Designing a minibinder against an AhpD family protein

The target is an alkylhydroperoxidase AhpD family core domain-containing protein from Pseudomonadota. Its site is mostly helical, with aromatic and other nonpolar side chains bordered by charged ones.

Target sequence: MQTKPISAPQAAPEGYAALRSVETYVRNCGLPFSLIELVKMRASQINGCAYCLAMHSKDARKHGETEERLYLLNAWRESSLYTPAEKAALAWTETLTLMAQRGDAHPDFGFLRQHFSDKEIVDLTILIGMINLWNRYAVGLYSEQAIARAEAA

The starting binder has 72 residues and meets the site with two helices.

Starting sequence: MTLEERIEDLKEDIEEAKEEVERFISVAKNSKDEEVVAAAQFIIMMLKNRIDDLEVLKNRAEKELAEAEANQ

The predicted pose of the binder on its target:
Amino acid sequence: MQTKPISAPQAAPEGYAALRSVETYVRNCGLPFSLIELVKMRASQINGCAYCLAMHSKDARKHGETEERLYLLNAWRESSLYTPAEKAALAWTETLTLMAQRGDAHPDFGFLRQHFSDKEIVDLTILIGMINLWNRYAVGLYSEQAIARAEAA
Amino acid sequence: MTLEERIEDLKEDIEEAKEEVERFISVAKNSKDEEVVAAAQFIIMMLKNRIDDLEVLKNRAEKELAEAEANQ
Repeated sequence: MQTKPISAPQAAPEGYAALRSVETYVRNCGLPFSLIELVKMRASQINGCAYCLAMHSKDARKHGETEERLYLLNAWRESSLYTPAEKAALAWTETLTLMAQRGDAHPDFGFLRQHFSDKEIVDLTILIGMINLWNRYAVGLYSEQAIARAEAA
Repeated sequence: MTLEERIEDLKEDIEEAKEEVERFISVAKNSKDEEVVAAAQFIIMMLKNRIDDLEVLKNRAEKELAEAEANQ
């Protein structure tokens, strides 16, 4: 097996373009930016994507997110800092991100429907898939050490 | 924060991100370490996505400001 690293945008430019199109859809679908960033942060925590966490936490902070909400995010169930709608979205994020590990055969939309329209539930599902894909793209194709060396250069 | 202050913050964030894109383009061009080159290209990709996101937020804030001023 070759040890040469993969330049993912050069290797599959059309695949990269397709990912950007999904990002554009999510950006314009109507979900609040703060909710999108919470979902991105939570999925990135679960998937261990350090680069994604650094970037999204910085952007969230610049747009009004608090350090306390970011620090407590992995314990969101035990915190009063998140609205019921935010908690529903975070639960959905965990359900779909951990699906293979948890073996949930029939996800329940009940809590989601209390806070989100059918369109918003589909949009949340797309967002969760998208951030999981970016997490896997980053973690699967690039080493954290190579990213750190590039940042230091 | 006023809409005007938010718009200026977003403009600064966009300019900083564009400067970082240029820095990582130079890293990718000049490094002899193939892992660093590939990582820099990944970072450029993520920064461009971030710039697109910030541009949308800025445009929405600018539209809100224009609407608020028209209603004065």

All structures and binding effects here are computed, not measured. Each candidate makes replacements in the working design, the best binder so far, and these are carried forward only if predicted binding improves. Target residues are marked as such; all others are the binder's.

1. What does F24L/V36Y/A38E do? F24, in the first helix, lies against target A150 and E151; in the second, V36 touches target R149 and A150, and A38 target P5. Predicted binding is reduced. The candidate has no reliable placement, so crowding by the larger tyrosine or glutamate is only a guess.

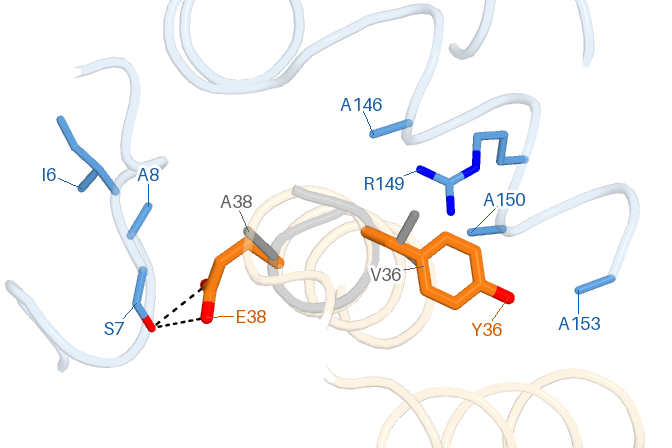
A38E and V36Y near target S7, R149 and A150, with old side chains gray, new ones orange and target residues blue. Each close-up shows one of several predicted models, with close polar atoms joined by dashes; a bond that most other predictions lack is treated as absent in the text.

2. How does D9N/D52E/D53N fare? D9, in the first helix, has no lasting contact, while second-helix D52 and D53 form salt bridges with target R20 and R27 respectively. Predicted binding is essentially unchanged. N9 grazes target K62, E52 reaches both arginines, and N53 hydrogen-bonds to target E23 and R27. These gains may offset the loss of D53's charge and of N49's hydrogen bond to target R20.

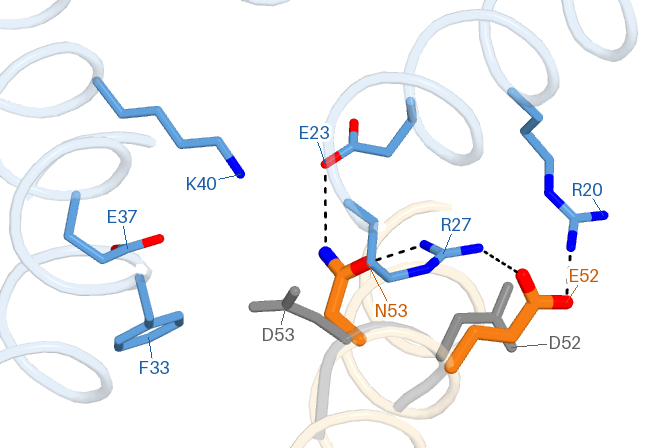
D53N and D52E with target R20, E23 and R27.

3. What follows from R23H/E34D/E35Y? R23 hydrogen-bonds to the backbone of target E151. E34 and E35, which begin the second helix, touch target P5, and E35 pairs with target R149. Predicted binding stays about level. H23 only brushes target A153, both other residues keep target P5, and Y35 trades the salt bridge for a hydrogen bond to the backbone of target T3. These outlying contacts seem negotiable.

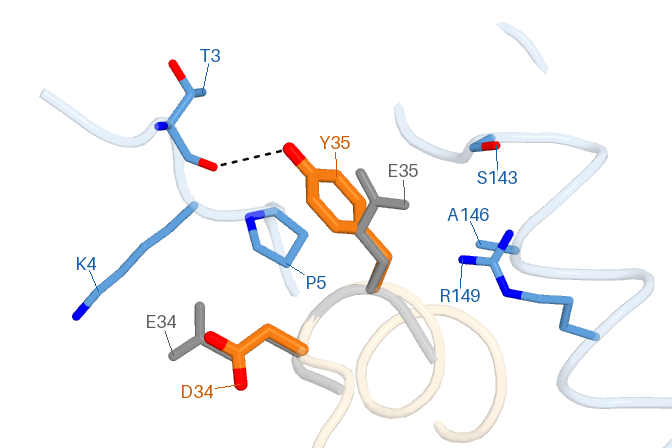
E35Y and E34D with target T3, P5 and R149.

4. What about D9E/V56F? D9 has no regular partner, and V56, late in the second helix, rests against target R27. Predicted binding is greatly improved, making this the working design. The longer E9 forms a salt bridge with target K62, and F56 lies against target R27, plausibly covering more of the arginine than valine could. D53 also gains a salt bridge with target K40. Neither replacement can be credited alone.

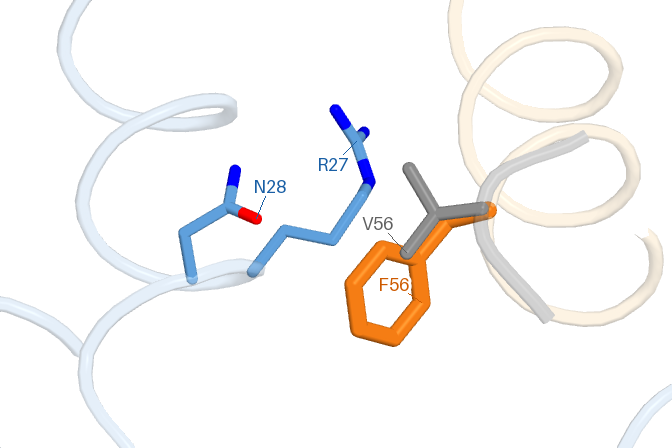
V56F with target R27 and N28.

5. How does E9S/Q41S/D52E compare? E9 pairs with target K62, Q41 hydrogen-bonds to target S7, and D52 pairs with target R20. Predicted binding is reduced. S9 hardly reaches the lysine, and S41 only skims target P9 and Q10. Although E52 engages target R20 and R27, that apparently does not make up for the polar contacts lost.

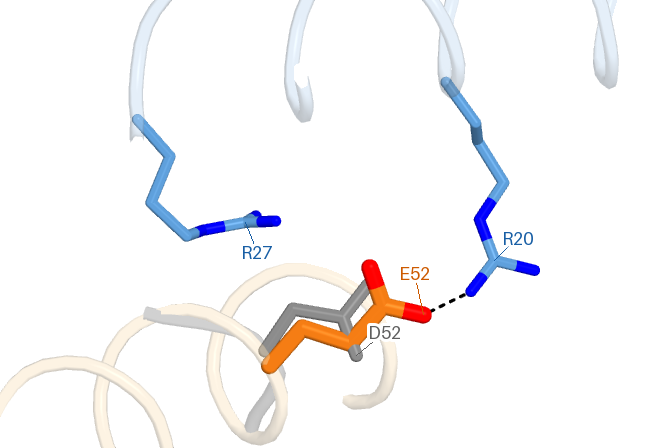
D52E with target R20 and R27.

6. What happens with D52E/L54F? D52 has its salt bridge to target R20, and nearby L54 just brushes target H63. Predicted binding is reduced. E52 again spans target R20 and R27, and F54 meets target D59 and H63, but D53 loses target K40. The new contacts look favorable, so they do not readily explain the result.

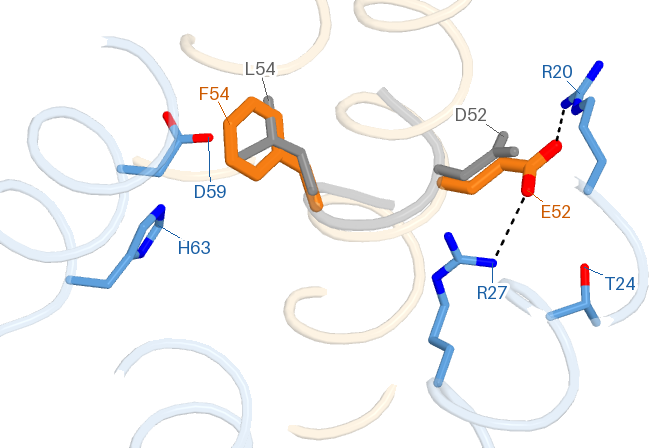
D52E and L54F with target R20, R27, D59 and H63.

7. Where does L10Y/D13A/L54F lead? In the first helix, L10 touches target H63 and D13 forms a salt bridge with target K62; L54 is only just within reach of the histidine. Predicted binding is improved, and this becomes the working design. Y10 hydrogen-bonds to target H63, A13 still touches target K62, and F54 lies against target D59 and K62. Perhaps the smaller alanine leaves room for the ring. Since L54F also appears in candidate 6, its value may depend on its neighbors.

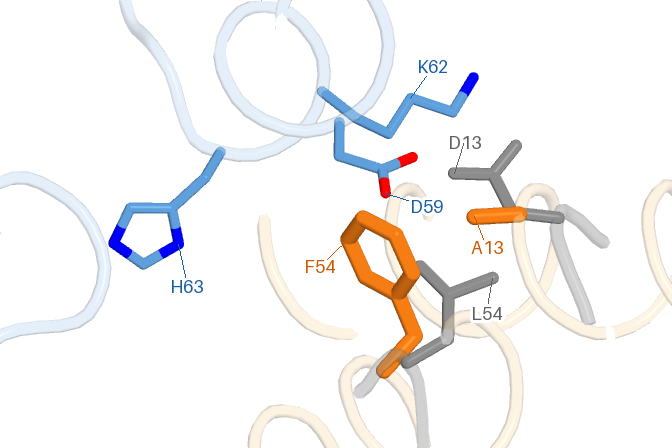
D13A and L54F with target D59, K62 and H63.

8. What is the effect of E35D/R50K? E35 touches target P5 and A146 and pairs with target R149; R50, midway along the second helix, touches target M55 and pairs with target D59. Predicted binding is about the same. D35 retains only the proline, while K50 loses the methionine but keeps the salt bridge. Either positive side chain seems to serve at 50, and the bridge from 35 again looks dispensable.

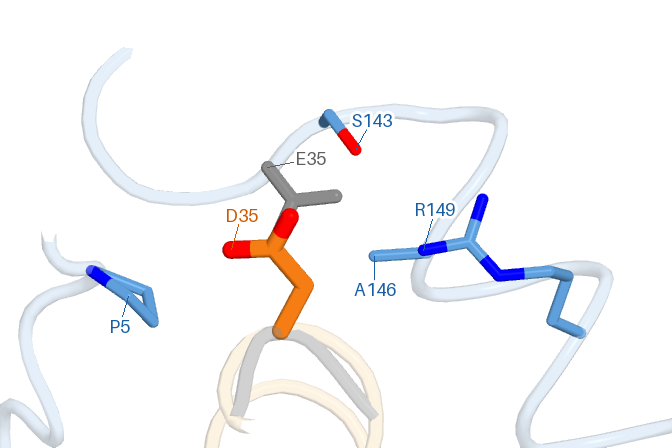
E35D with target P5, A146 and R149.

9. How does E9Y/E34D/F42W turn out? E9 pairs with target K62, E34 touches target P5, and F42, in the second helix, sits among target Y51, Y137, A138, Y142 and I147. Predicted binding is sharply reduced. Y9 finds no stable partner, D34 keeps the proline, and both W42 and M45 lose target Y137. E34D is tolerated in candidate 3, so suspicion falls on the lost salt bridge or on tryptophan being too bulky for this pocket.

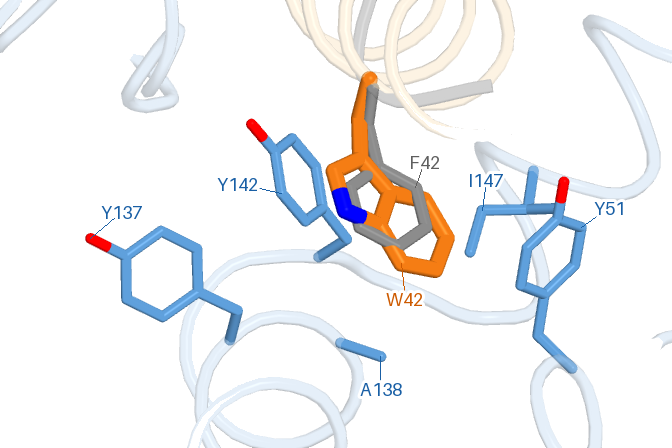
F42W with target Y51, Y137, A138, Y142 and I147.

10. What comes of M45V/D52Y/D53W? M45 nestles among target P9, Y16, W134 and Y137. D52 and D53 pair with target R20 and R27, and D53 also touches target F33 and lies near several target acids. Predicted binding is reduced. The shorter V45 misses target Y137, and Y52 scarcely meets the arginines. W53 spreads over target V26, R27, F33 and I36 and hydrogen-bonds to target E23, but this apparently cannot repay the lost charges and packing.

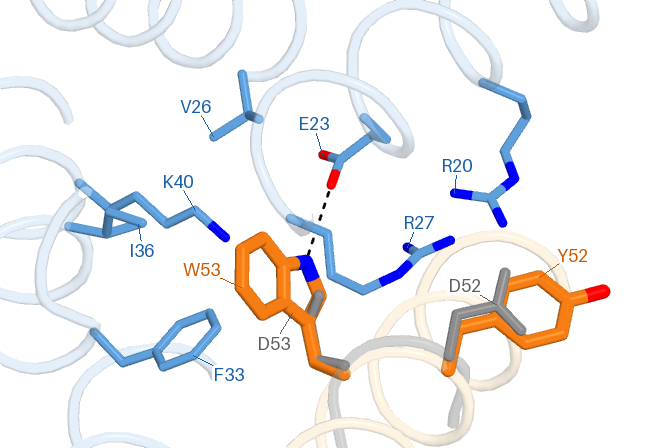
D53W and D52Y with target R20, E23, R27 and F33.

11. What does E35V/A39V/F42M bring? E35 pairs with target R149, A39 faces target A146 and I147, and F42 fills the tyrosine-lined pocket. Predicted binding is reduced. V35 touches the arginine without a salt bridge, and V39 adds target Y142 and A150, but M42 keeps only target Y142 and I147. A flexible chain probably fills this aromatic pocket less well than phenylalanine's ring.

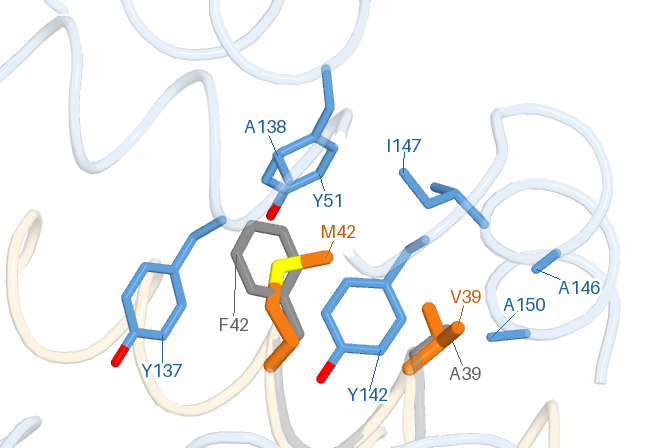
F42M and A39V with target Y51, Y137, Y142 and I147.

12. How does E35L/A38V/Q41K perform? E35 contacts target P5, A146 and R149, A38 touches target P5 and S7, and Q41 hydrogen-bonds to target S7 beside target Q10. Predicted binding is reduced. L35 keeps only the proline, V38 adds target Y142, and K41 makes only glancing contact. Since 35 has tolerated losing its salt bridge, the missing hydrogen bond at 41 or crowding at 38 is the likelier cause.

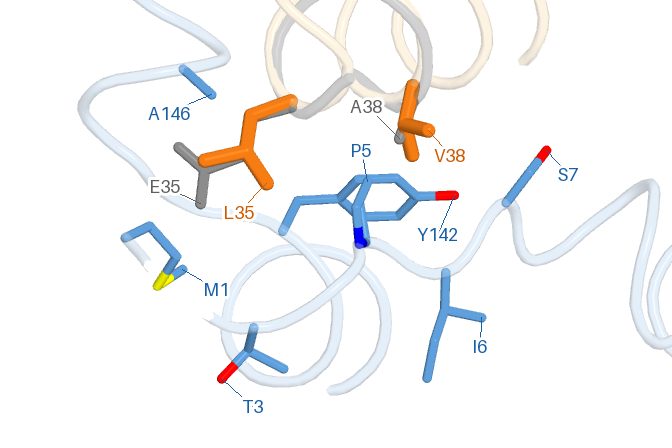
E35L and A38V with target P5, S7 and Y142.

13. What results from M45Y/R50N/F56A? M45 reaches target P9, Y16, W134 and Y137, R50 pairs with target D59, and F56 covers target R27 and N28. Predicted binding is greatly reduced. Y45 loses target W134 and Y137, N50 offers the aspartate only a hydrogen bond, and A56 loses target N28. Nonpolar packing and charge pairing shrink together, and any of these losses could contribute.

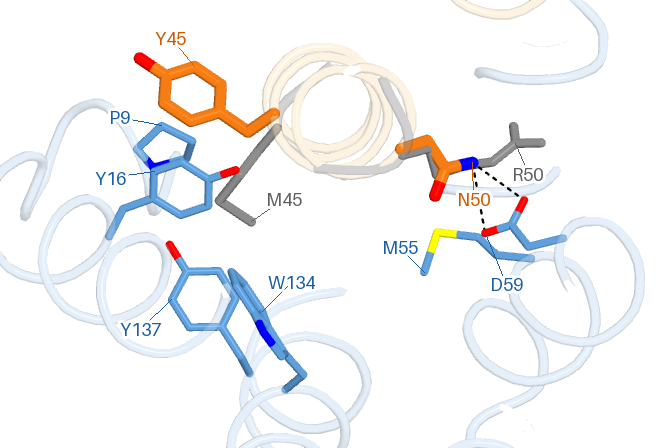
M45Y and R50N with target Y16, D59, W134 and Y137.

14. What about V36I/D53N? V36 lies against target R149 and A150, while D53 pairs with target R27 close to target E23, E37 and D59. Predicted binding is reduced. I36 keeps valine's partners, though F24 loses target A150, and N53 barely reaches target R27 and F33. The salt bridge may be worth its acidic surroundings. In candidate 2, where D53N is tolerated, asparagine makes hydrogen bonds and E52 supplies a charge for that arginine.

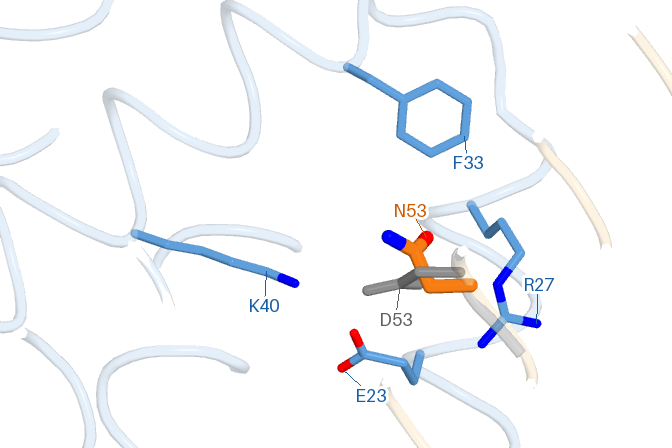
D53N with target E23, R27, F33 and K40.

15. How does F24E/R50D/D52N fare? F24 rests against target A150 and E151, R50 pairs with target D59, and D52 with target R20. Predicted binding is severely reduced, and the model finds no dependable binding position. Electrostatics is a plausible cause: in the earlier arrangement, E24 and D50 would each face a target acid, while N52 has no charge to offer the arginine.

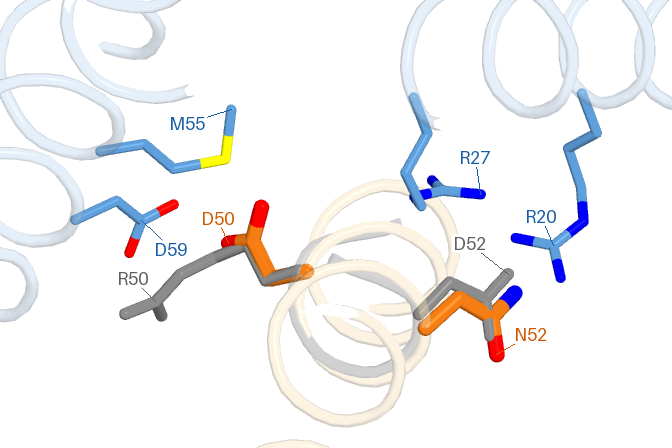
R50D and D52N laid onto the earlier design's pose, with target R20, R27, M55 and D59.

16. What does D53E/F56D do? Both old residues meet target R27, D53 through a salt bridge and F56 through packing that extends to target N28. Predicted binding is reduced. E53 pairs with target K40 instead, still near the target's acids, while D56 takes over the arginine and loses target N28. A charge at 56 appears a poor substitute for a broad ring, though the longer E53 may share the cost.

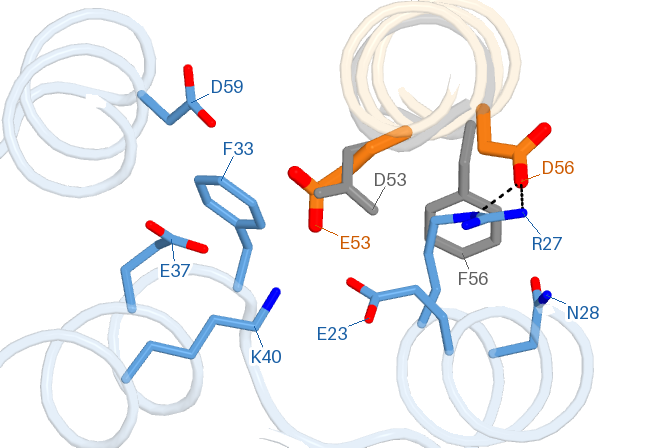
D53E and F56D with target R27, N28 and K40.

17. What happens with E9S/Q41D/N49F? E9 pairs with target K62, Q41 hydrogen-bonds to target S7, and N49, in the middle of the second helix, hydrogen-bonds to target R20. Predicted binding is improved, so this is the new working design. F49 settles among target Y16, R20, E23 and W134, plausibly extending the nonpolar core, and D41 hydrogen-bonds to target S7 and Q10. Unlike in candidate 5, S9 bonds to the backbone of target K62, and E16 gains a salt bridge to that lysine. The credit cannot be divided.

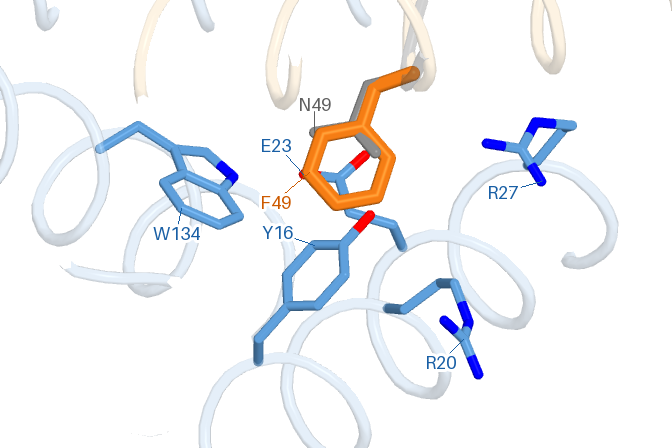
N49F with target Y16, R20, E23 and W134.

18. How does A40H/D41K/D53E compare? A40 grazes target A150, D41 hydrogen-bonds to target S7 and Q10, and D53 pairs with target R27 while touching target F33. Predicted binding is strongly reduced. H40 presses against target A150, which V36 loses; K41 forfeits the hydrogen bonds; and E53 keeps the salt bridge but loses target F33, as does F54. Longer side chains may disturb a close fit, and lysine at 41 again makes little contact.

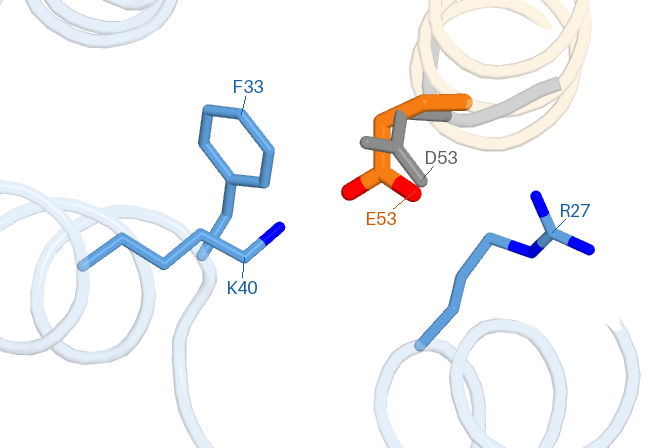
D53E with target R27, F33 and K40.

19. What follows from R23H/L57F? R23 hydrogen-bonds to the backbone of target E151, and L57, late in the second helix, lies against target F33. Predicted binding is greatly reduced. H23 only brushes target A153. F57 still touches target F33, but D53 and F54 no longer do. Because R23H is tolerated in candidate 3, the likelier explanation is that the larger ring displaces its neighbors.

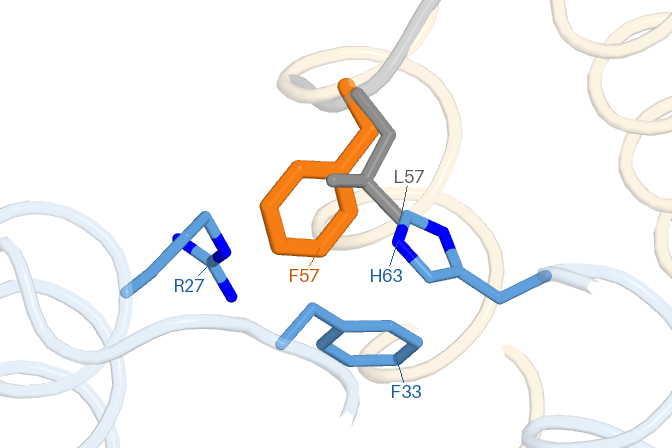
L57F with target R27, F33 and H63.

The best design overall is candidate 17, which carries D9S/L10Y/D13A/Q41D/N49F/L54F/V56F relative to the start. Its modelled interface is confident, and its predicted binding is greatly improved.

Final sequence: MTLEERIESYKEAIEEAKEEVERFISVAKNSKDEEVVAAADFIIMMLKFRIDDFEFLKNRAEKELAEAEANQ

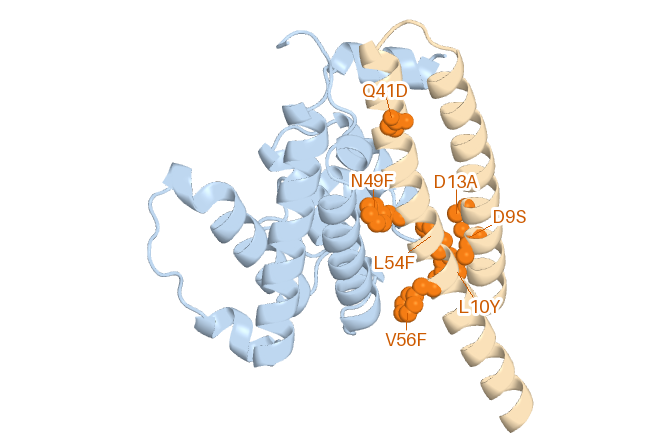
The whole final complex, with the target pale blue, the binder pale orange and the side chains that differ from the start as orange spheres.

The predictions favor a nonpolar core along the binder's second helix: F42 among the target's tyrosines, M45 and M46 against target W134, and F49 beside target Y16. Farther along, they favor phenylalanine at 54 near target K62, together with Y10 and A13, and at 56 over target R27, with leucine kept at 57. Around this core they favor a short hydrogen-bonding residue at 41 that reaches target S7 and Q10, a positive charge at 50 for target D59, and aspartates at 52 and 53 on the side of target R20 and R27. Positions 34 and 35 are more forgiving.

Most replacements come in groups, so the warnings are inferences. The predictions argue against resizing 42 or 45, enlarging 36, 38, 40 or 57, placing lysine at 41, removing the ring at 56, and putting acids at 24 or 50, opposite the target's own.